# Substitutions in a nanobody against a bacterial single-stranded DNA-binding protein

The surface covered by the binder has two main parts. Strands of the target present Thr16, Phe18 and Ala22, while a helical stretch presents Asp59, Lys62, Ala63, Ala65 and Glu66, with Arg68 in a loop beyond. The target is the single-stranded DNA-binding protein of Deltaproteobacteria bacterium HGW-Deltaproteobacteria-12, and the binder is a 114-residue nanobody.

Target sequence: MNKVQLEGRLGRDPETKFTASATQITTVSLATSNDYKDKATGQYVKKPASWHSIVCFGDVAKALAEYRKGDIIHAEGKIQYEDWTDAEGKKRTGTKIICFSVELKTT

Starting binder: QVQLVESGGGLVQAGGSLRLSCAASGSNVRLSYTGWYRQAPGKQRELVAAIASDGGIYYADSVKGRFTLSRDNAKNTVYLQMNSLKPEDTAVYYCNVYYRRDYWGQGTQVTVSS

Computed backbone of the complex, before any changes:
């Protein structure tokens, strides 16, 4: 099983391209919170956000393309790792989330 | 829901031009994905051109350089300008709008005579 659910804010407006076979590809950056509430003080502790590369295809991409920077979305998909060796011979890893669904949570 | 009004089809001589319009209206409709499909007799429906909600544009190879999409945000209308028309462009042209689901127009006939 390779399944991930994310809820967060869009860091910018989506970007759309099309494949040669006319499939829509829409991408965006999604920020998820790492803040937590301290039980002892009742106060929230702020942490740097985690940033995710979101990639959608087809009808899911059409939905994502309607959203804008600052929108809160729920995304469900799978993690895809990209491995490569850079020009210096070092191994590199990147990730993206291939979404099966997206939903606007706040308007 | 979403209502589509297509216009602009007709008969034209090869080398001529036509402009198709697809106006979308309805509750809470914003400028949405709009695709133009065509279907000639005995052929499968094919996507000719599309504009995504965020402005990304697609053209099929068979129409690149001849067909141009444009969008009028104020009228919620997408236009397909068809120049240098060929007999092979003869088909019924359908507007497709995606807003939460697909909506289809009734189609407009384009006939290009040689």
């Amino acid at each position: 099983m390779n399944k991930v659910q994310l809820e967060g804010r869009l860091g910018r407006d989506p970007e759309t391209k099309f494949t040669a076979s006319a499939t829509q590809i829409t991408t965006v950056s999604l920020a998820t919170s790492n803040d937590y509430k301290d039980k002892a003080t009742g106060q929230y502790v702020k942490k740097p956000a985690s940033w995710h590369s979101i990639v959608c295809f087809g009808d899911v991409a059409k939905a994502l393309a309607e959203y804008r920077k600052g929108d809160i979305i729920h995304a469900e998909g799978k993690i895809q790792y990209e491995d490569w060796t850079d020009a210096e011979g070092k191994k590199r890893t990147g990730t993206k989330i291939i979404c099966f669904s997206v939903e606007l949570k706040t308007t | 829901q979403v209502q589509l009004v297509e216009s602009g089809g007709g008969l034209v001589q090869a080398g001529g031009s036509l402009r198709l319009s697809c106006a979308a209206s309805g509750s809470n409709v914003r400028l949405s994905y709009t695709g133009w499909y065509r279907q000639a007799p005995g052929k499968q429906r094919e996507l000719v051109a599309a504009i995504a909600s965020d402005g990304g544009i697609y053209y099929a190879d068979s129409v690149k350089g001849r067909f141009t999409l444009s969008r009028d945000n104020a009228k919620n209308t997408v236009y397909l300008q068809m120049n240098s028309l060929k007999p092979e462009d003869t088909a019924v042209y359908y507007c497709n709008v995606y807003y939460r689901r697909d909506y289809w127009g009734q189609g407009t006939q384009v006939t290009v005579s040689s």

Numbering is sequential along each chain, without an antibody scheme. All structures and outcomes here are computed predictions, not measurements. Each trial modifies the running best, initially the starting binder.

## Trial 1: Tyr58→Pro

Tyr58→Pro replaces a ring in the binder's CDR2 that rests on target Phe18 and Ala22. According to the prediction, it makes the binder far worse at holding the target. No reliable pose emerges. Proline removes the aromatic surface and restricts the backbone, and either could be responsible.

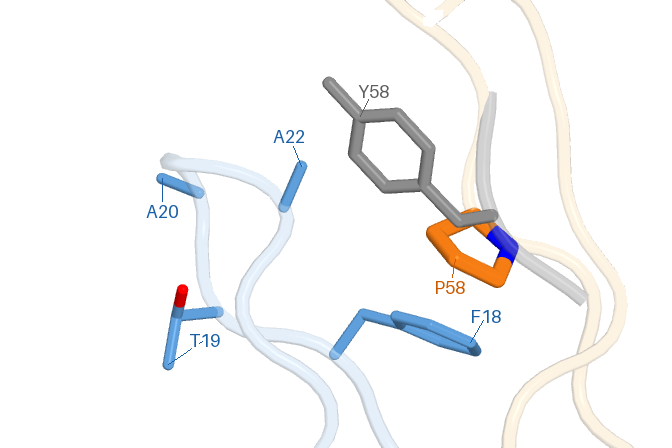
Tyr58→Pro laid onto the earlier pose near target Phe18 and Ala22, with the old side chain gray, the new one orange and target residues blue. Here and below, any dashes link polar atoms that lie close in one sampled model; the text goes by what most predictions agree on, which may be fewer bonds.

## Trial 2: Ser53→Ile/Ile57→Leu

Binder Ser53 lies against target Ala65 and Glu66, while binder Ile57 grazes target Phe18. What Ser53→Ile/Ile57→Leu produces is weaker predicted binding. Ile53 only brushes target Ala65 and Arg68, and Leu57 stays marginal. Binder Ala50 and Ala52 gain contact with target Phe18, but looser packing along the helix may outweigh this.

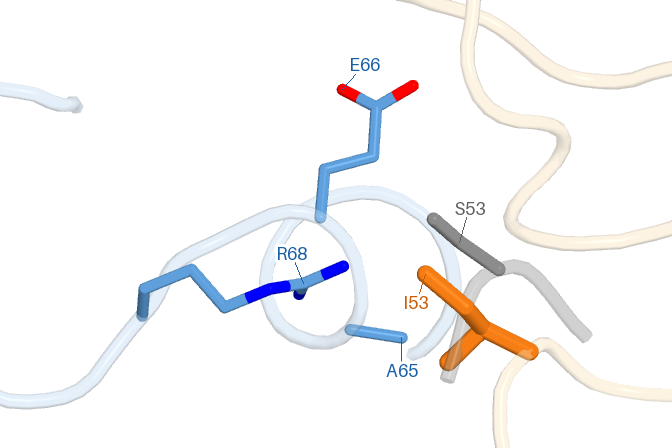
Ser53→Ile beside target Ala65, Glu66 and Arg68.

## Trial 3: Ser53→Asn/Gly56→Ser

Binder Ser53 meets the target helix, and binder Gly56 skims target Thr16 and Phe18. Bearing Ser53→Asn/Gly56→Ser, the binder is predicted to bind with about unchanged strength. Asn53 and Ser56 hydrogen-bond to the target backbone at Ala65 and Thr16, respectively. Binder Asp54, however, loses its bond to the target Thr16 side chain, so gains and losses may cancel. The pair is not kept.

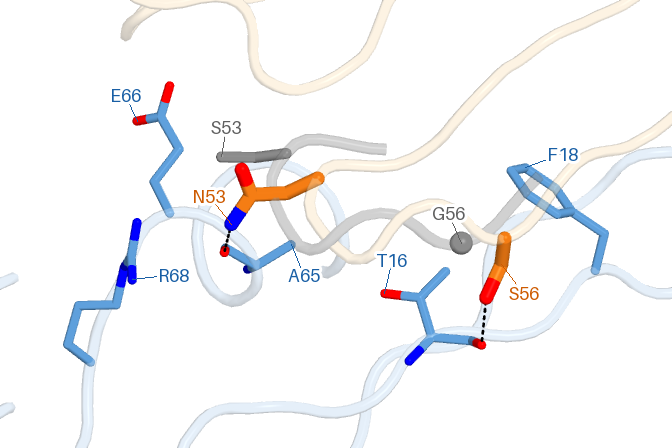
Ser53→Asn/Gly56→Ser with target Thr16, Phe18, Ala65 and Glu66.

## Trial 4: Ser53→Asp/Gly56→Glu

Ser53→Asp/Gly56→Glu puts acids at the same binder positions, near target Glu66 and Thr16. From what the model says, this likely diminishes binding greatly. The binder has no dependable placement. Repulsion is a plausible cause, since the new charges flank the binder's own Asp54 and approach target Glu66.

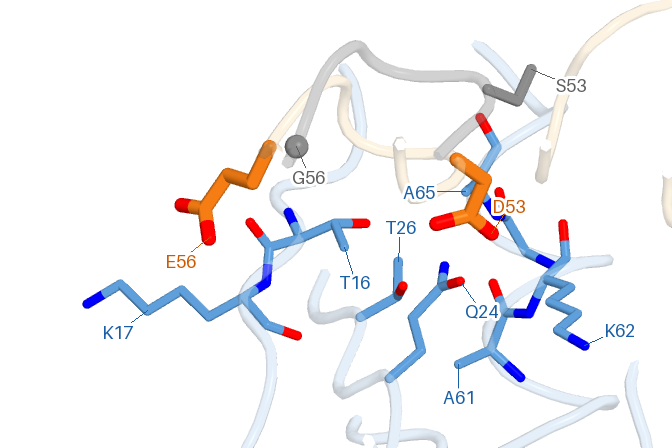
Ser53→Asp/Gly56→Glu laid onto the earlier pose near target Thr16, Lys62 and Ala65.

## Trial 5: Tyr33→Phe/Ala52→Asn

In the binder, CDR1 Tyr33 spans target Phe18 and Lys62, and CDR2 Ala52 sits against target Thr16. The prediction is that Tyr33→Phe/Ala52→Asn leaves the binder much less able to hold the target. No trustworthy pose remains. The lost hydroxyl or crowding by asparagine could each matter, and the trial cannot separate them.

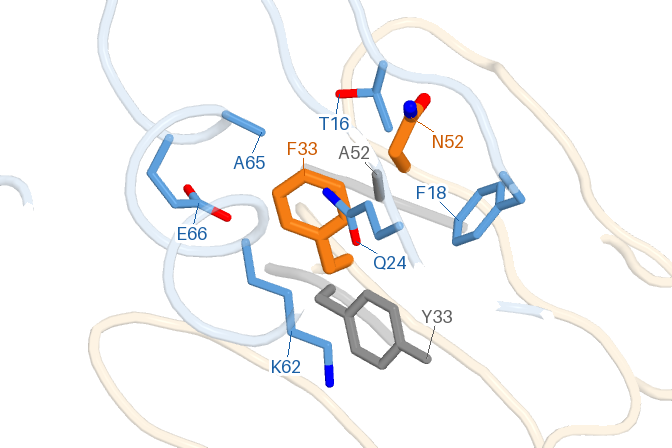
Tyr33→Phe/Ala52→Asn with target Thr16, Phe18 and Lys62.

## Trial 6: Ile57→Val/Tyr98→Leu

Binder Ile57 hardly reaches target Phe18, whereas Tyr98 in CDR3 leans on target Asp59 and Lys62. What Ile57→Val/Tyr98→Leu produces is far weaker modelled binding. The complex is too uncertain to read. Loss of the tyrosine's broad ring seems the likelier cause, although it is not isolated.

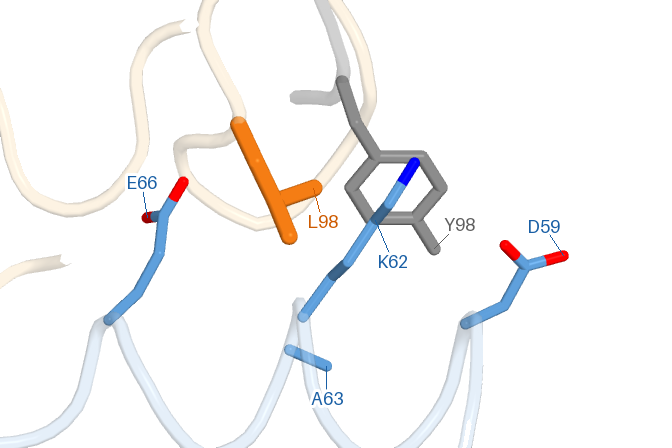
Tyr98→Leu near target Asp59, Lys62, Ala63 and Glu66.

## Trial 7: Ile57→Leu

Ile57→Leu alone reshapes the binder side chain at the fringe of target Phe18. Bearing this substitution, the binder is expected to bind more strongly, and it becomes the running best. Leucine touches that ring just as lightly, so the contacts do not explain the gain. The result points to Ser53→Ile as the liability in trial 2.

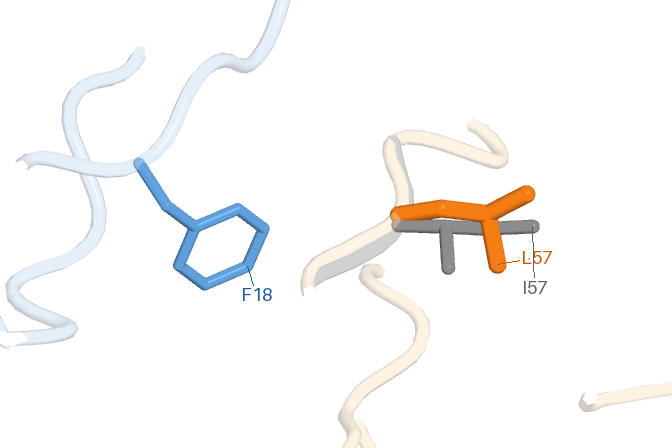
Ile57→Leu beside target Phe18.

## Trial 8: Asp54→Thr/Gly56→Ala

Binder Asp54 hydrogen-bonds to the backbone and side chain of target Thr16 and touches target Ala65; binder Gly56 offers little contact. By the model's account, Asp54→Thr/Gly56→Ala likely enhances binding, and both join Leu57 in the running best.

Thr54 keeps the side-chain bond and packs against target Thr16. The new methyl of Ala56 meets target Thr16 and Phe18, and binder Ala52 also reaches that ring. Closer nonpolar packing on the strands may more than repay the lost backbone bond and the helix packing that binder Ser53 gives up.

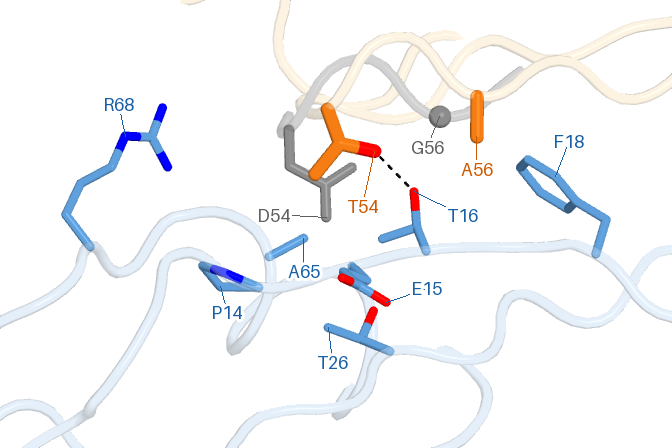
Asp54→Thr/Gly56→Ala with target Thr16, Phe18 and Ala65.

## Trial 9: Tyr33→Ile/Tyr99→Gln

Binder Tyr33 contacts target Phe18 and Lys62, while binder Tyr99 just brushes target Glu66. According to the prediction, Tyr33→Ile/Tyr99→Gln makes the binder far worse at holding the target. No credible pose is found. A short, branched isoleucine probably cannot bridge strand and helix as the ring does, though Gln99 may contribute.

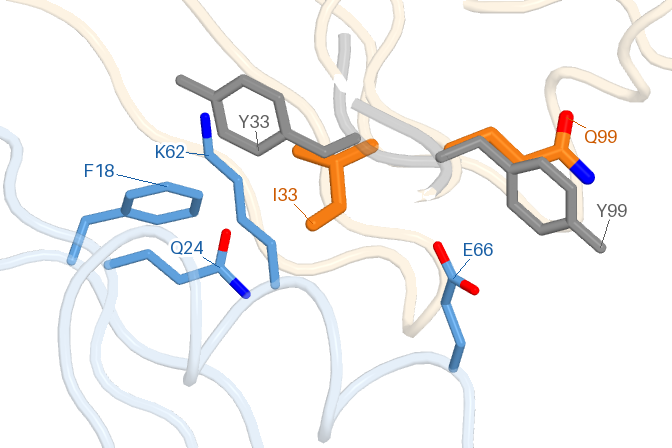
Tyr33→Ile/Tyr99→Gln near target Phe18, Lys62 and Glu66.

## Trial 10: Tyr58→Val/Tyr99→Arg

Binder Tyr58 covers target Phe18 and Ala22, and binder Tyr99 borders target Glu66. What Tyr58→Val/Tyr99→Arg produces is much weaker computed binding. The binder's position becomes uncertain. Arginine could in principle pair with the glutamate, but any such benefit appears too small, perhaps because valine covers less of the strand surface.

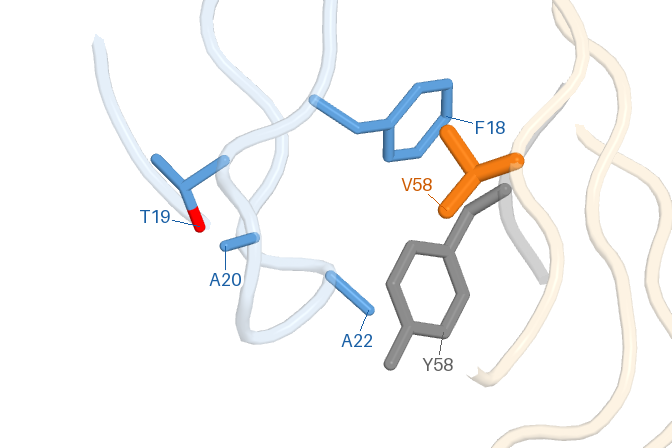
Tyr58→Val near target Phe18 and Ala22.

## Trial 11: Leu57→Phe/Tyr98→Arg

Binder Leu57 grazes target Phe18, and binder Tyr98 rests on target Asp59 and Lys62. Bearing Leu57→Phe/Tyr98→Arg, the binder is predicted to bind less strongly. Phe57 remains peripheral. Arg98 keeps contact with target Lys62 and forms a salt bridge with target Glu66, but leaves target Asp59. The ion pair may be a poor exchange for aromatic packing, or losing Leu57 may be the cost.

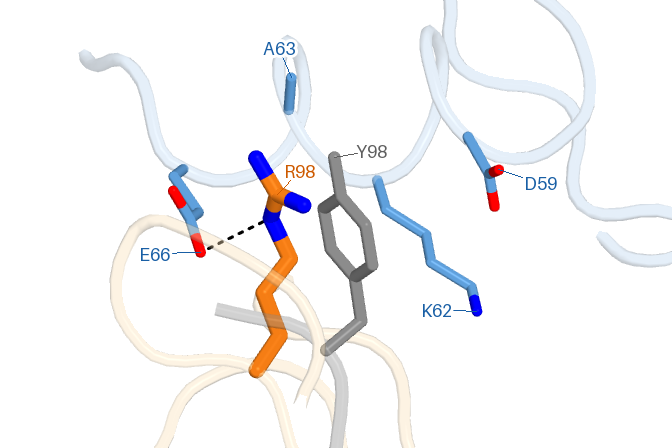
Tyr98→Arg with target Asp59, Lys62, Ala63 and Glu66.

## Trial 12: Tyr58→Gln

Tyr58→Gln puts a flexible amide where the binder's ring meets target Phe18 and Ala22. From what the model says, this likely diminishes binding sharply. No reliable arrangement results. Variants with proline, valine and glutamine here fare alike, suggesting that the missing ring is their shared problem.

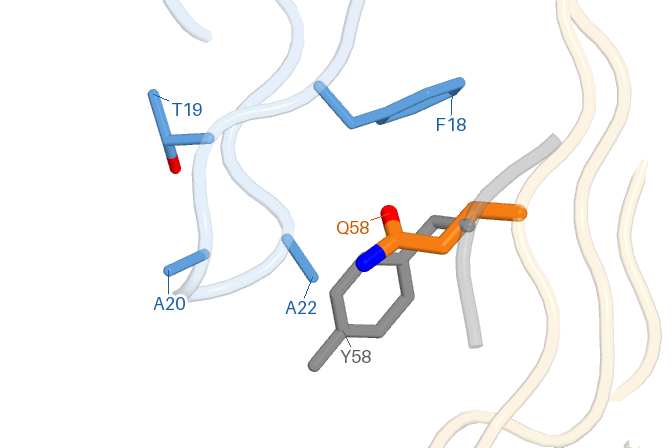
Tyr58→Gln near target Phe18, Thr19, Ala20 and Ala22.

## Trial 13: Ser32→Leu/Ala50→Thr

In the running best, Ser32 hydrogen-bonds to target Glu66 and Ala50 touches target Phe18. In the prediction, Ser32→Leu/Ala50→Thr greatly worsens the binder's hold. Its new contacts cannot be assigned with confidence. Leucine's side chain cannot make the hydrogen bond, and both substitutions add bulk where room may be scarce.

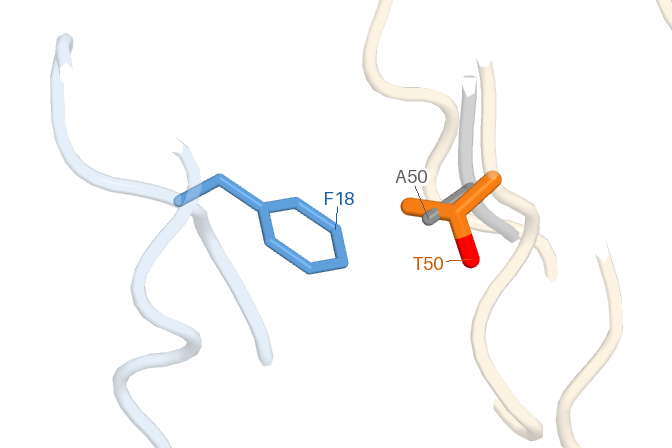
Ala50→Thr beside target Phe18.

## Trial 14: Tyr33→Phe/Tyr98→Leu

Binder Tyr33 and Tyr98 both lie against target Lys62, and also reach target Phe18 and Asp59, respectively. The result of Tyr33→Phe/Tyr98→Leu is far weaker predicted binding, without a convincing pose. Packing around the lysine may be disrupted. Each substitution has appeared in another unfavorable pair, but neither is tested alone.

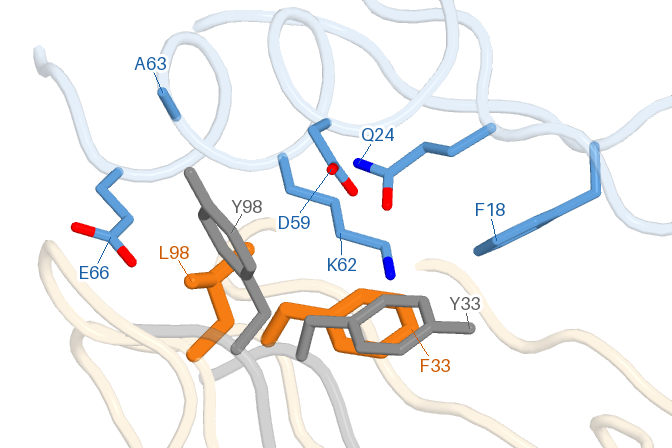
Tyr33→Phe/Tyr98→Leu with target Phe18, Asp59 and Lys62.

## Trial 15: Tyr99→His/Asp102→Asn

In CDR3, Tyr99 scarcely contacts target Glu66, and Asp102 sits near the like charge of target Asp59. Bearing Tyr99→His/Asp102→Asn, the binder is modelled to bind more strongly, and both enter the running best.

His99 hydrogen-bonds to target Glu66 and Asn102 to target Asp59, while binder Tyr98 gains contact with target Ala63. The pair probably suits this acidic helix by removing a repulsion and supplying hydrogen-bond donors. The share due to each substitution is unknown.

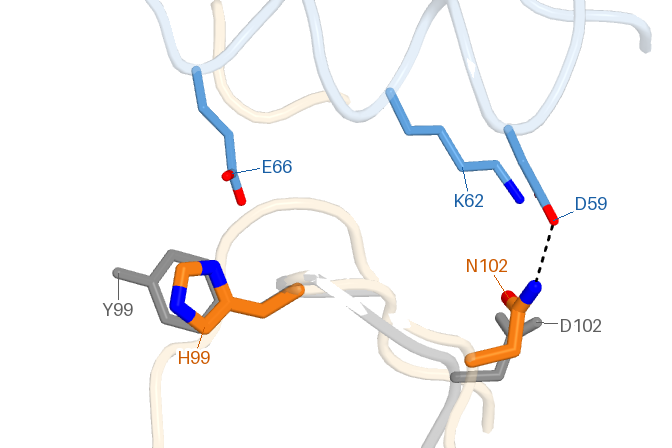
Tyr99→His/Asp102→Asn with target Asp59, Lys62 and Glu66.

## Trial 16: Tyr33→Asp/His99→Gly

Binder Tyr33 bridges target Phe18 and Lys62, and binder His99 bonds to target Glu66. The model indicates that Tyr33→Asp/His99→Gly likely diminishes binding severely. No dependable complex is obtained. Aspartate is presumably a poor neighbor for the phenyl ring despite the nearby lysine, and glycine has no side chain to reach the glutamate.

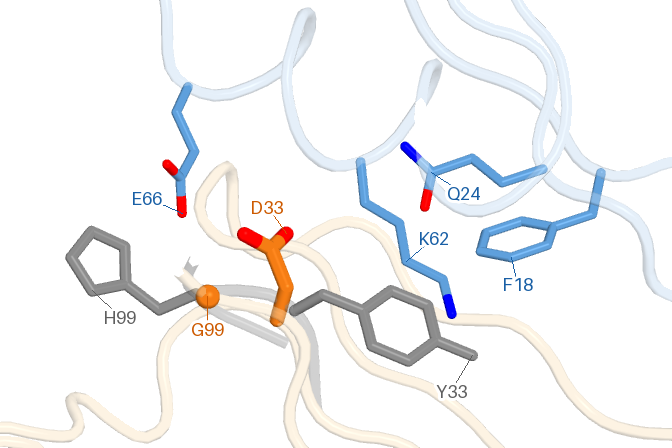
Tyr33→Asp/His99→Gly laid onto the earlier pose near target Phe18, Lys62 and Glu66.

## Trial 17: Ser53→Arg/Thr54→Ala

Binder Ser53 now hydrogen-bonds to the backbone of target Ala65, while binder Thr54 bonds to target Thr16 and packs against both. According to the prediction, Ser53→Arg/Thr54→Ala makes the binder worse at holding the target.

Arg53 bonds to the target backbone at Ala65, Glu66 and Tyr67, but approaches the like charge of target Arg68. Ala54 makes no lasting contact, and binder His99 loses its bond to target Glu66. These costs plausibly exceed the value of the added bonds.

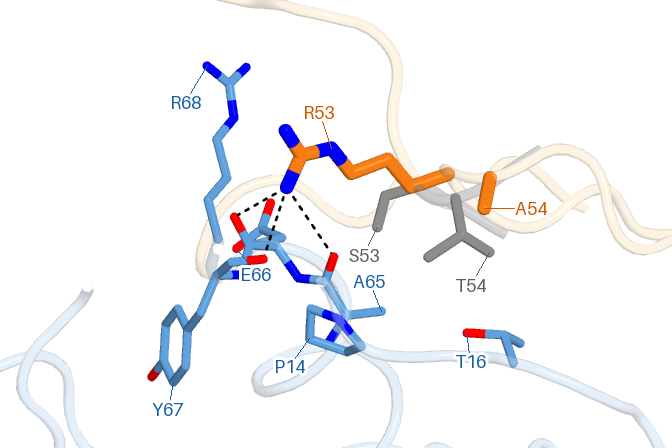
Ser53→Arg/Thr54→Ala with target Thr16, Ala65, Glu66, Tyr67 and Arg68.

## The resulting design

The overall best comes from trial 15 and carries Asp54→Thr/Gly56→Ala/Ile57→Leu/Tyr99→His/Asp102→Asn. Its predicted binding is far better than that of the starting binder, with moderate confidence in the modelled interface.

Final binder: QVQLVESGGGLVQAGGSLRLSCAASGSNVRLSYTGWYRQAPGKQRELVAAIASTGALYYADSVKGRFTLSRDNAKNTVYLQMNSLKPEDTAVYYCNVYHRRNYWGQGTQVTVSS

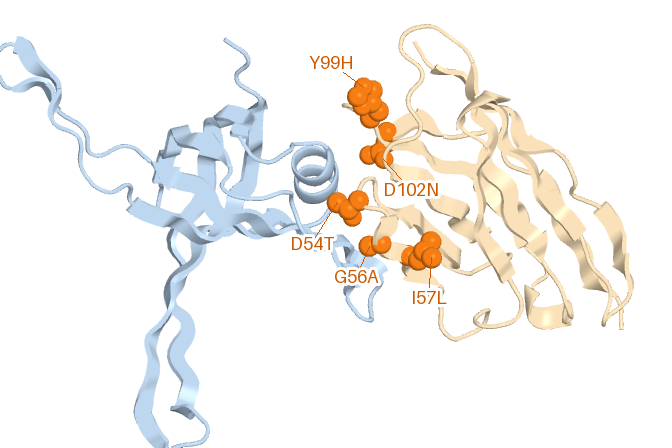
The whole final complex, with the target pale blue, the binder pale orange and side chains that differ from the start as orange spheres.

## What this target wants from a binder

The predictions favor tyrosines at binder positions 33, 58 and 98, packed around target Phe18 and Lys62. The evidence is clearest for Tyr58, since the others change only in pairs.

Against the target strands, they favor compact binder residues: alanine at 50, 52 and 56, and a threonine at 54 that both packs and hydrogen-bonds with target Thr16. Leucine is preferred to isoleucine at binder position 57, for no evident structural reason.

Along the target helix, they favor neutral hydrogen-bond donors: binder Ser32 and His99 for target Glu66, binder Asn102 for target Asp59, and binder Ser53 for the backbone of target Ala65.

The predictions argue against removing the central rings, placing like charges near target Asp59, Glu66 or Arg68, and adding much bulk at binder positions 32, 50, 52 or 53, though most of this rests on paired substitutions. An added salt bridge or hydrogen bond brings no assured predicted gain when existing contacts are lost along with it.